Target, the chemosensory pili system protein ChpC from Pseudomonas (possibly one domain of it): MSQAPVAGSTAKAISSLLLPLSDRALLLPSVALAELINLCPVEPCPGAPEWYLGDIGWRELRLPLLSFETLSSGVVAAEPAAGARIAVINAIGGRPHLRFFALLVQGIPRPHKLDASLAPAGAPLAALELESAIVEGMVVRIPDLIAVEQRLADIGRI

Starting nanobody: QVQLVETGGGLVQAGGSLRLSCAASGNTFIILGMGWFRQAPGKQRELVAAIRLSGRTNYADSVKGRFTISRDNTKGSVYLQMNSLKPEDTAVYYCAAVVFGYAPAGRDYWGRGTQVTVSS

Backbone model:
Amino acid sequence: MSQAPVAGSTAKAISSLLLPLSDRALLLPSVALAELINLCPVEPCPGAPEWYLGDIGWRELRLPLLSFETLSSGVVAAEPAAGARIAVINAIGGRPHLRFFALLVQGIPRPHKLDASLAPAGAPLAALELESAIVEGMVVRIPDLIAVEQRLADIGRI
Amino acid sequence: QVQLVETGGGLVQAGGSLRLSCAASGNTFIILGMGWFRQAPGKQRELVAAIRLSGRTNYADSVKGRFTISRDNTKGSVYLQMNSLKPEDTAVYYCAAVVFGYAPAGRDYWGRGTQVTVSS
Repeated sequence: MSQAPVAGSTAKAISSLLLPLSDRALLLPSVALAELINLCPVEPCPGAPEWYLGDIGWRELRLPLLSFETLSSGVVAAEPAAGARIAVINAIGGRPHLRFFALLVQGIPRPHKLDASLAPAGAPLAALELESAIVEGMVVRIPDLIAVEQRLADIGRI
Repeated sequence: QVQLVETGGGLVQAGGSLRLSCAASGNTFIILGMGWFRQAPGKQRELVAAIRLSGRTNYADSVKGRFTISRDNTKGSVYLQMNSLKPEDTAVYYCAAVVFGYAPAGRDYWGRGTQVTVSS
């Protein structure tokens, strides 16, 4: 039986975003996105893993920019598509030197409201994915952002 | 905010059974996964069992075949049925959940714990 998640209260639907990547879509709560920005110059970081695309400037901060697909599955980072953007993500791991990080996305995120339920897709999960789900008839992935932040900490770039 | 409350702990003789329950409450959220961890005196907290949104389960080797995790999606509860209990199962058992909606995904929420004591 497909198991609907438990509603915790009478609050309104959950505001979420679908982030297009090169080979999958991510589902995030809207509160995860600090800002969507246009592509900007990326300062390369020699010796960093392939998933670490480099550093960008944002609001007087220097942020790590990463490829979630490469971090998660080891696939070669795709070139930015014509509609590609940078999604600045609010970090929640409590690290004083990592308040934000950035994801390369291949298009404009789409809003989607969830009625306190989420149908599981049952698809095999890649690294750093918490769940797969069906949204608008498509399989989407919920990333483990705490684990992403740990990977950034592990390589010493934050 | 999400609150997790464990119940069902207590004292039981070796070979006995207990059923732990954990209820989640708070603002609207989706539970992506829930699990039970335990911590014995002087030891580090360890995973006991977890259940994902899909229903997929994961168990520590030390409890496989004896413990069963399940969830009641209509009540927002997760259960741990513990059978064939052994003295080494004595610990404080904590419920943990990963949610979606209130905060970015990946944040863990923890209960206050319930004591399980297995006597010889």

The site is a largely hydrophobic surface of ChpC, spanning strand residues Ile14, Leu27 to Pro29, Leu130 and Ile142, helix residues Val31, Leu145 and Ile146, and loop residues Ile92 and Leu118 to Pro120. All structures and outcomes here come from computation, and no affinity has been measured. Numbering is sequential along each chain, rather than by an antibody scheme.

The first mutant carries L32F, R52M, R56P and Y102M. In the starting nanobody, Leu32 packs against target Leu130 and Ile142, Arg52 hydrogen-bonds to the target Leu130 backbone, and Arg56 and Tyr102 graze target Leu125 and Val31, respectively. Predicted binding is much weaker, and no reliable pose emerges. Methionine cannot replace the arginine's hydrogen bond, which may contribute.

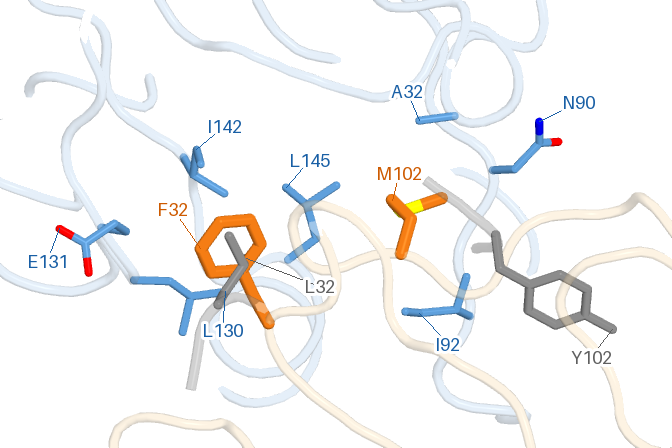
L32F and Y102M near target Ile92, Leu130 and Ile142, with old side chains gray, new ones orange and target residues blue. Throughout, dashed lines are the polar contacts of just the one model drawn; a bond that most other predictions lack is treated as absent in the text.

L53Y and A105R come next. Binder Leu53 rests on target Leu118, Pro120 and Glu131, while Ala105 makes a backbone hydrogen bond with target Leu145. The pair is computed to be unfavorable. In a shifted pose, Tyr53 keeps that packing and adds hydrogen bonds, but Arg105 loses the backbone bond, perhaps because it is too bulky to approach closely.

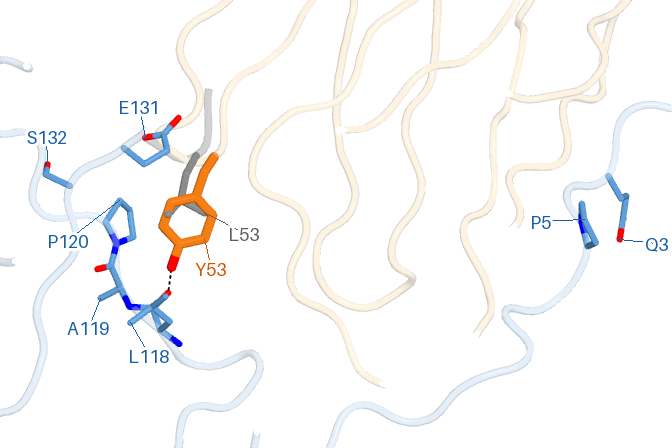
L53Y beside target Leu118, Pro120 and Glu131.

Another mutant combines L32F, L53G, R56D and R107N. Besides the contacts of binder Leu32, Leu53 and Arg56, this involves Arg107's hydrogen bond to the target Ile92 backbone. It is far less likely to bind, by the model. The nanobody docks differently, with Phe32 on the target's Leu118–Pro120 loop and the other three new residues making no steady contact. Phenylalanine may be taking over the patch that glycine vacates.

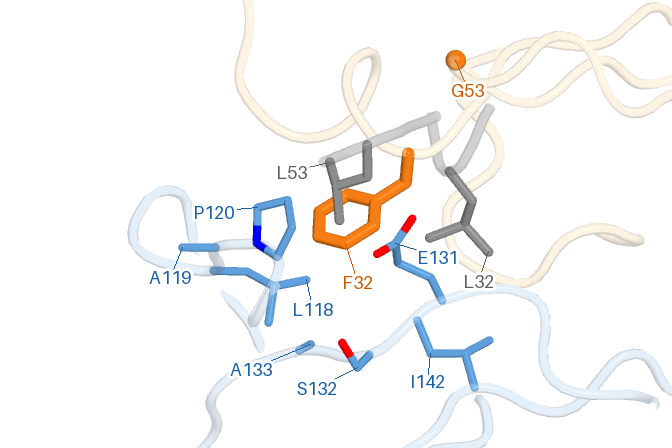
L32F and L53G with target Leu118, Pro120, Glu131 and Ile142.

F100K and P104W alter CDR3, where Phe100 sits among target Ile14, Leu27, Leu28, Pro29, Leu114 and Ile142, and Pro104 touches target Ala32 and Ile92. Predicted binding is far weaker, with no dependable pose. Placing a charge in that hydrophobic cluster is a plausible cause.

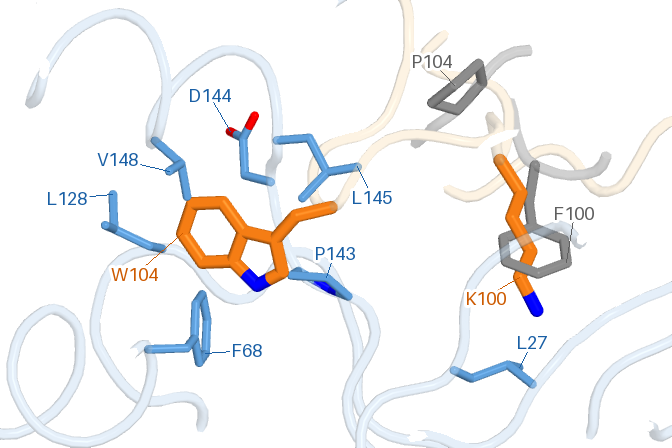
P104W and F100K laid onto the earlier pose, with target Leu27, Pro143 and Leu145.

G33I, L53W, V98I and A103W all enlarge side chains. Binder Gly33 has no steady contact, Leu53 lies on target Leu118 and Pro120, and Val98 and Ala103 brush target Leu130 and Pro29, respectively. Predicted binding is stronger, and this mutant becomes the current lead. The pose shifts: Trp53 adds target Ala119 and Ala133, Ile98 packs on target Leu130, and Trp103 covers a patch including target Pro29, Ile92 and Leu145. Binder Arg107 gains a salt bridge to target Asp144. Broader hydrophobic burial probably helps, though no mutation is isolated.

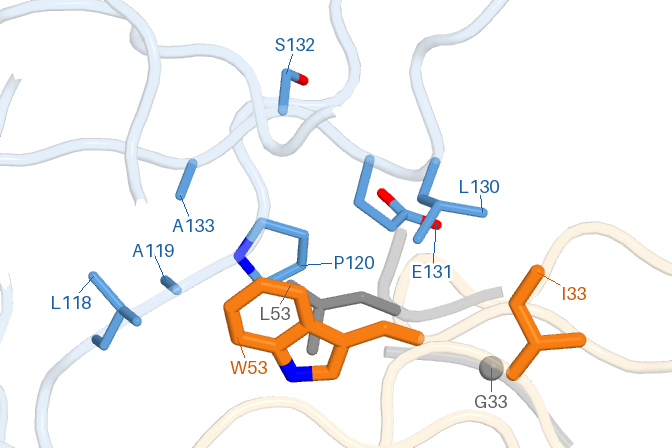
L53W and G33I with target Leu118, Pro120, Leu130 and Ala133.

F29L, W53R, F100L and R107D replace the current lead's Phe29, which grazes target Ile14, along with the well-packed Trp53 and Phe100 and the salt-bridging Arg107. The combination is computed to be very unfavorable. In a different pose, Leu100 loses target Ile14, Arg53 scarcely reaches the target, Asp107 disengages, and Leu29 moves onto target Leu118 and Pro120. Lost aromatic surface and a reversed charge could both matter.

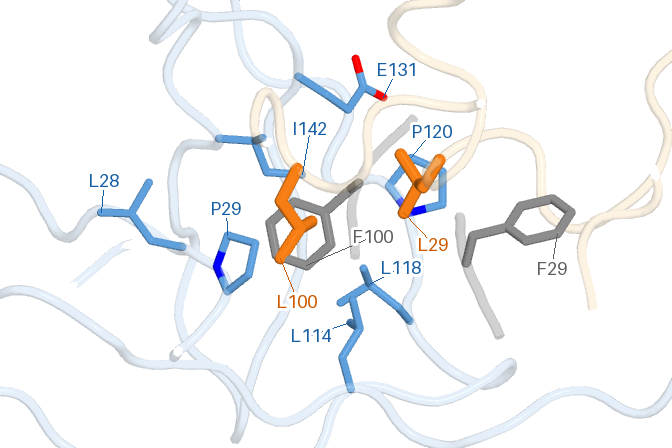
F100L and F29L with target Pro29, Leu114, Leu118 and Pro120.

The next mutant has F29S, L32R, R52K and G101S. Binder Phe29 and Gly101 lightly touch target Ile14, while Leu32 and Arg52 both engage target Leu130. By the model, it is much less likely to bind, and its placement is uncertain. Arginine presumably suits leucine's hydrophobic seat poorly.

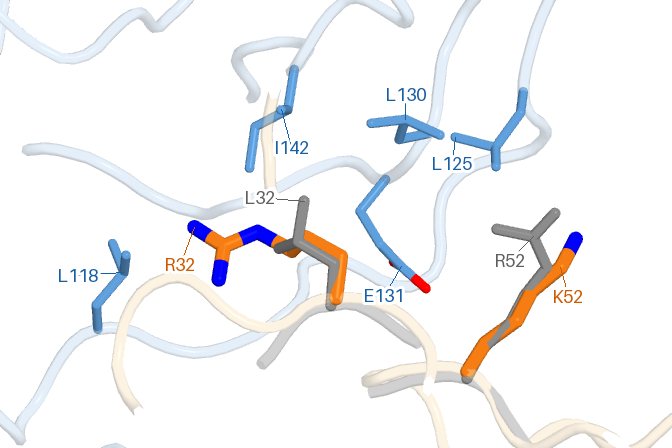
L32R and R52K laid onto the earlier pose, with target Leu130, Glu131 and Ile142.

I33P, F100N, G101N and R107N affect two marginal binder contacts, Ile33 at target Leu130 and Gly101 at target Pro29, plus Phe100's packing and Arg107's salt bridge. Predicted binding is much weaker, without a trustworthy pose. Asparagine is likely too small and polar to stand in for Phe100.

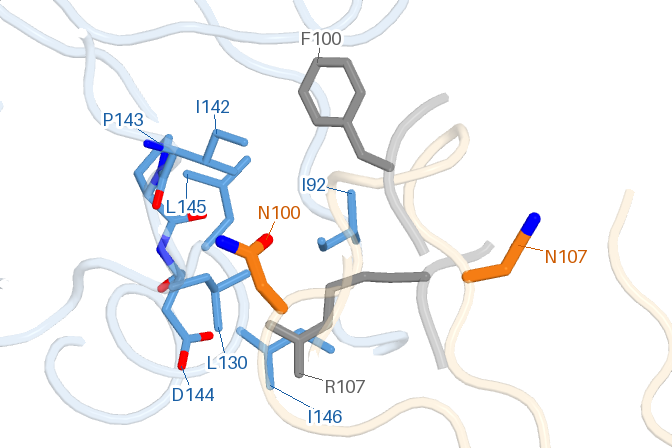
F100N and R107N laid onto the earlier pose, with target Ile142, Asp144 and Ile146.

I33L, W53L, W103R and R107M change binder Ile33, the two tryptophans near target Pro120 and Ile92, and the arginine paired with target Asp144. This set is computed to be unfavorable. The pose shifts, Leu53 keeps only target Pro120 and Glu131, Arg103 retains glancing contacts, and Leu33 and Met107 have no steady ones. Reduced hydrophobic coverage is a reasonable explanation.

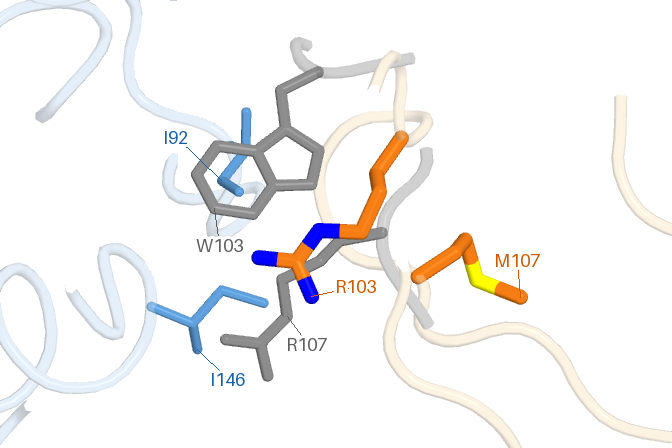
W103R and R107M near target Ile92 and Ile146, with the old binder laid onto the new pose.

W53L is then paired with D108P. Binder Trp53 spans the target's Leu118–Pro120 loop, and Asp108 just reaches target Ile146. The mutant is more likely to bind, by the model, and becomes the current lead. After a shift, Leu53 covers less but forms a backbone hydrogen bond to target Glu131, and binder Tyr102 and Pro104 gain packing on target Val31 and Pro29, respectively. Pro108 has no steady contact, so any benefit from it may lie in shaping CDR3.

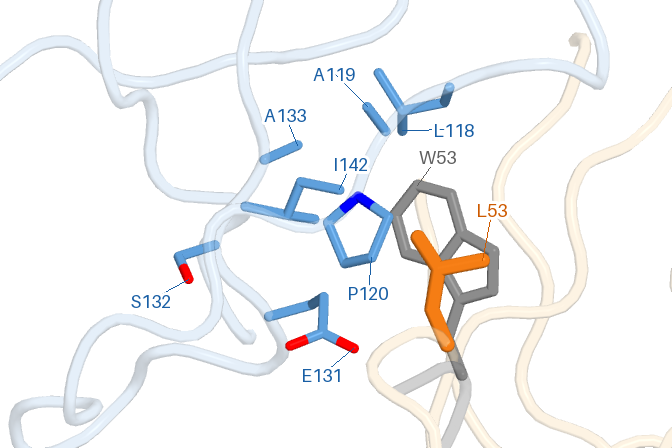
W53L with target Leu118, Pro120 and Glu131.

T28S, I98V, V99A and W103A trim four side chains. In the current lead, Thr28 packs on target Lys12 and Ile14, Ile98 grazes target Leu130, Val99 has no steady contact, and Trp103 lies on target Val31. Predicted binding is far weaker. Ser28 and Ala103 make only faint contacts, and binder Tyr102 and Pro104 lose their new packing, suggesting a loosened CDR3.

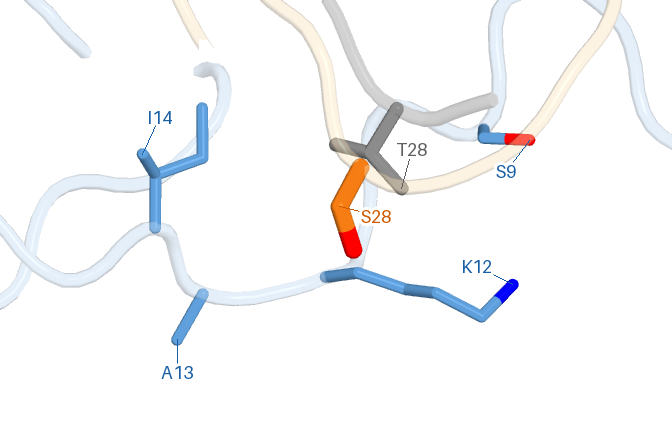
T28S beside target Lys12, Ala13 and Ile14.

A related mutant repeats T28S, V99A and W103A but adds N58K, at a binder position with no steady contact. Predicted binding is weaker. Ser28 and Ala103 again touch only lightly, Lys58 finds no partner, and binder Tyr102 leaves target Val31. The smaller penalty might reflect keeping binder Ile98, although N58K confounds the comparison.

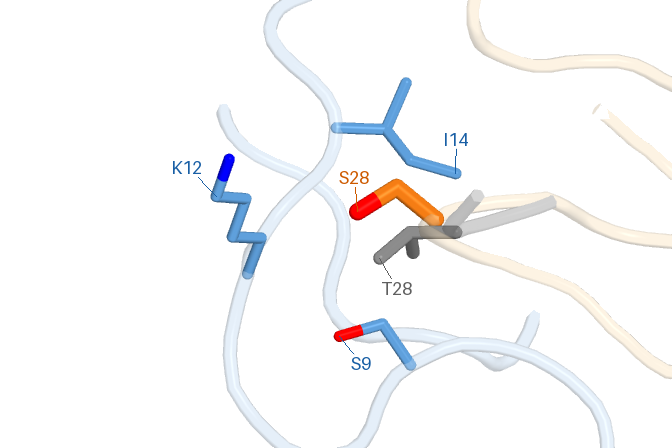
T28S beside target Ser9, Lys12 and Ile14.

I30V, L53W, G106I and R107A touch all three CDRs. Binder Ile30 packs on target Ile14, Leu114 and Leu118, Leu53 meets target Pro120 and Glu131, and Gly106 and Arg107 both skim target Ile146. The set is computed to be favorable and is carried forward as the current lead. In the shifted pose, Ile106 packs on target Pro29 and Leu145, and Trp53 combines broad coverage with the backbone hydrogen bond. Val30 and Ala107 make little or no contact, while binder Phe29 settles onto target Lys12, Ile14 and Leu114. The new packing apparently outweighs what is lost.

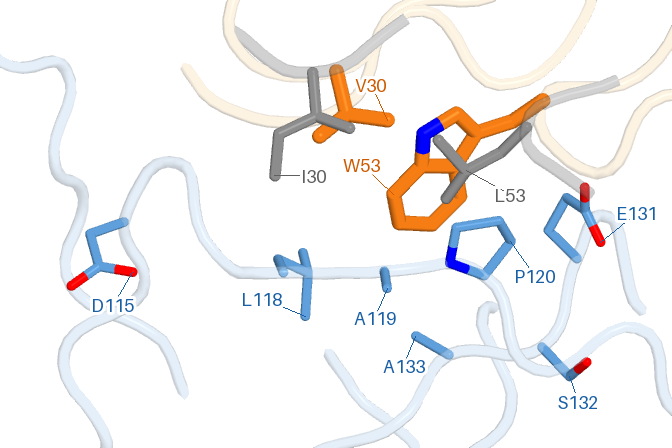
L53W and I30V with target Asp115, Leu118, Pro120 and Glu131.

I98L, A105S, I106T and P108V follow. Binder Ile98 packs on target Leu130, Ala105 on target Pro29 and Ala32, Ile106 on target Pro29 and Leu145, and Pro108 on target Ile146. This mutant is much less likely to bind, by the model. Leu98 holds its contact, but Ser105 loses target Ala32, Thr106 only grazes the surface, and Val108 lifts away. Hydroxyl groups probably fit this nonpolar patch poorly.

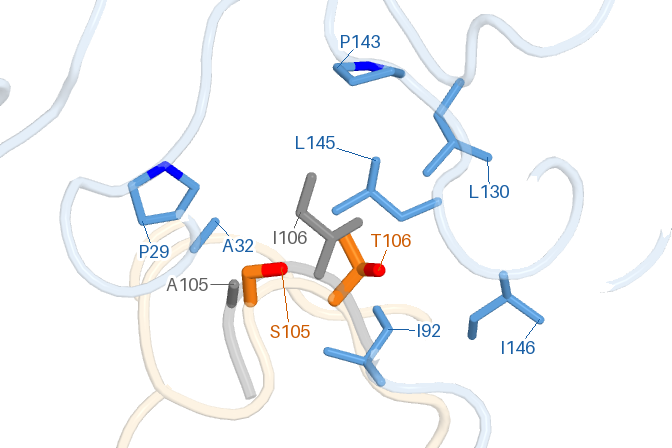
I106T and A105S with target Pro29, Ala32 and Leu145.

T28N and W103E replace binder Thr28, now hydrogen-bonded to target Lys12, and Trp103, packed on target Val31, Asn90 and Ile92. The pair is computed to be strongly unfavorable. Asn28 still bonds to target Lys12, but Glu103 keeps only target Val31, and a pose shift costs binder Phe29 its packing. A carboxylate seems a poor substitute for the large ring.

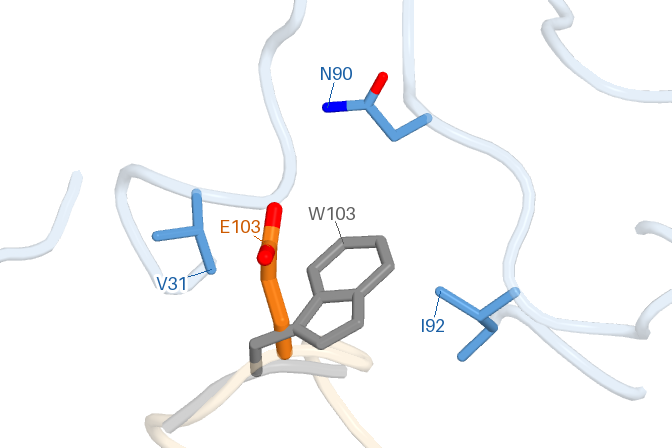
W103E with target Val31, Asn90 and Ile92.

L32Q, I33Y, Y102L and W103F alter binder Leu32 and Ile33 near target Leu130, Tyr102 on target Ile14, and Trp103 on target Val31 and Ile92. Predicted binding is much weaker, and the model settles on no pose. Polar Gln32 is one suspect, but no contacts are available to apportion the loss.

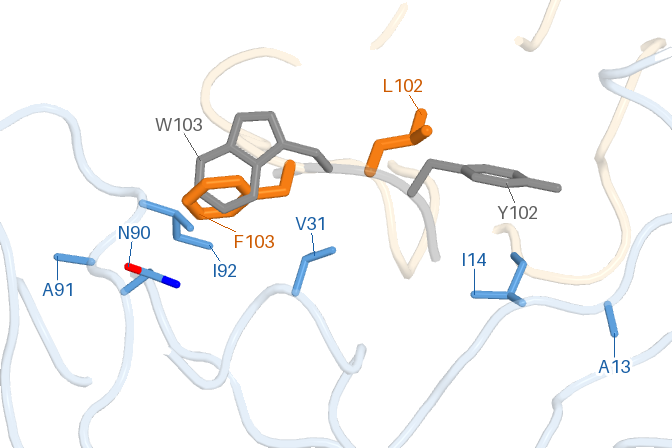
W103F and Y102L with target Ile14, Val31 and Ile92.

W53L and I106G revert the binder residues covering the target's Leu118–Pro120 loop and its Pro29–Leu145 patch. By the model, the mutant is far less likely to bind. Leu53 gives up target Ala119 and Ala133, Gly106 loses the isoleucine's packing, and binder Phe29 is dislodged as the pose shifts. At least one reverted residue appears important in this background.

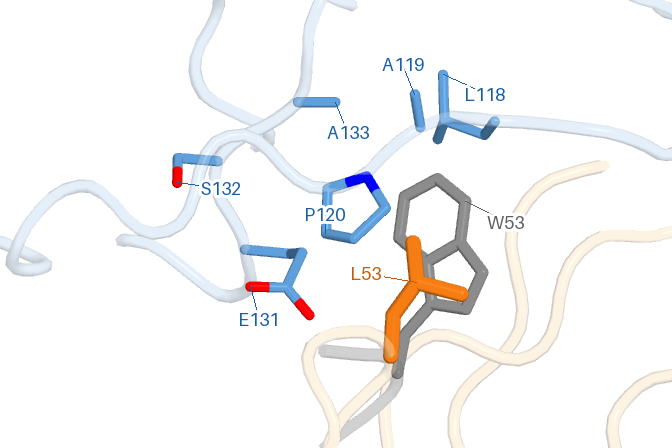
W53L with target Leu118, Ala119, Pro120 and Ala133.

The best design overall carries I30V, G33I, L53W, V98I, A103W, G106I, R107A and D108P. Its modelled interface is confident, and its predicted binding is much stronger than that of the starting nanobody.

Final nanobody: QVQLVETGGGLVQAGGSLRLSCAASGNTFVILIMGWFRQAPGKQRELVAAIRWSGRTNYADSVKGRFTISRDNTKGSVYLQMNSLKPEDTAVYYCAAIVFGYWPAIAPYWGRGTQVTVSS

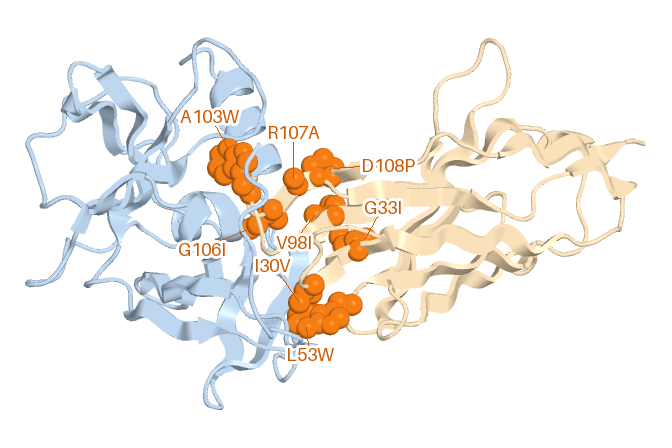
The final complex, with the target pale blue, the binder pale orange and side chains that differ from the start as orange spheres.

For ChpC, the predictions favor broad hydrophobic coverage, although every mutant combines mutations and individual roles remain inferred. Binder Phe100 fills the cluster around target Leu27, Pro29 and Ile142, Leu32 and Ile98 cover target Leu130, and Phe29 covers target Ile14 and Leu114. Trp103 suits target Val31 and Ile92, while a small nonpolar residue at binder position 105 and isoleucine at 106 suit the surface around target Pro29. Binder position 53 favors a hydrophobic side chain against target Leu118 and Pro120, with tryptophan or leucine depending on the other mutations. Binder Thr28, Arg52 and Ser54 supply hydrogen bonds to target Lys12, Leu130 and Glu131, respectively, whereas Arg107 appears dispensable. The predictions disfavor mutants that put charged or polar residues at binder positions 32, 100, 103, 105 or 106, or that shrink Phe100 or Trp103.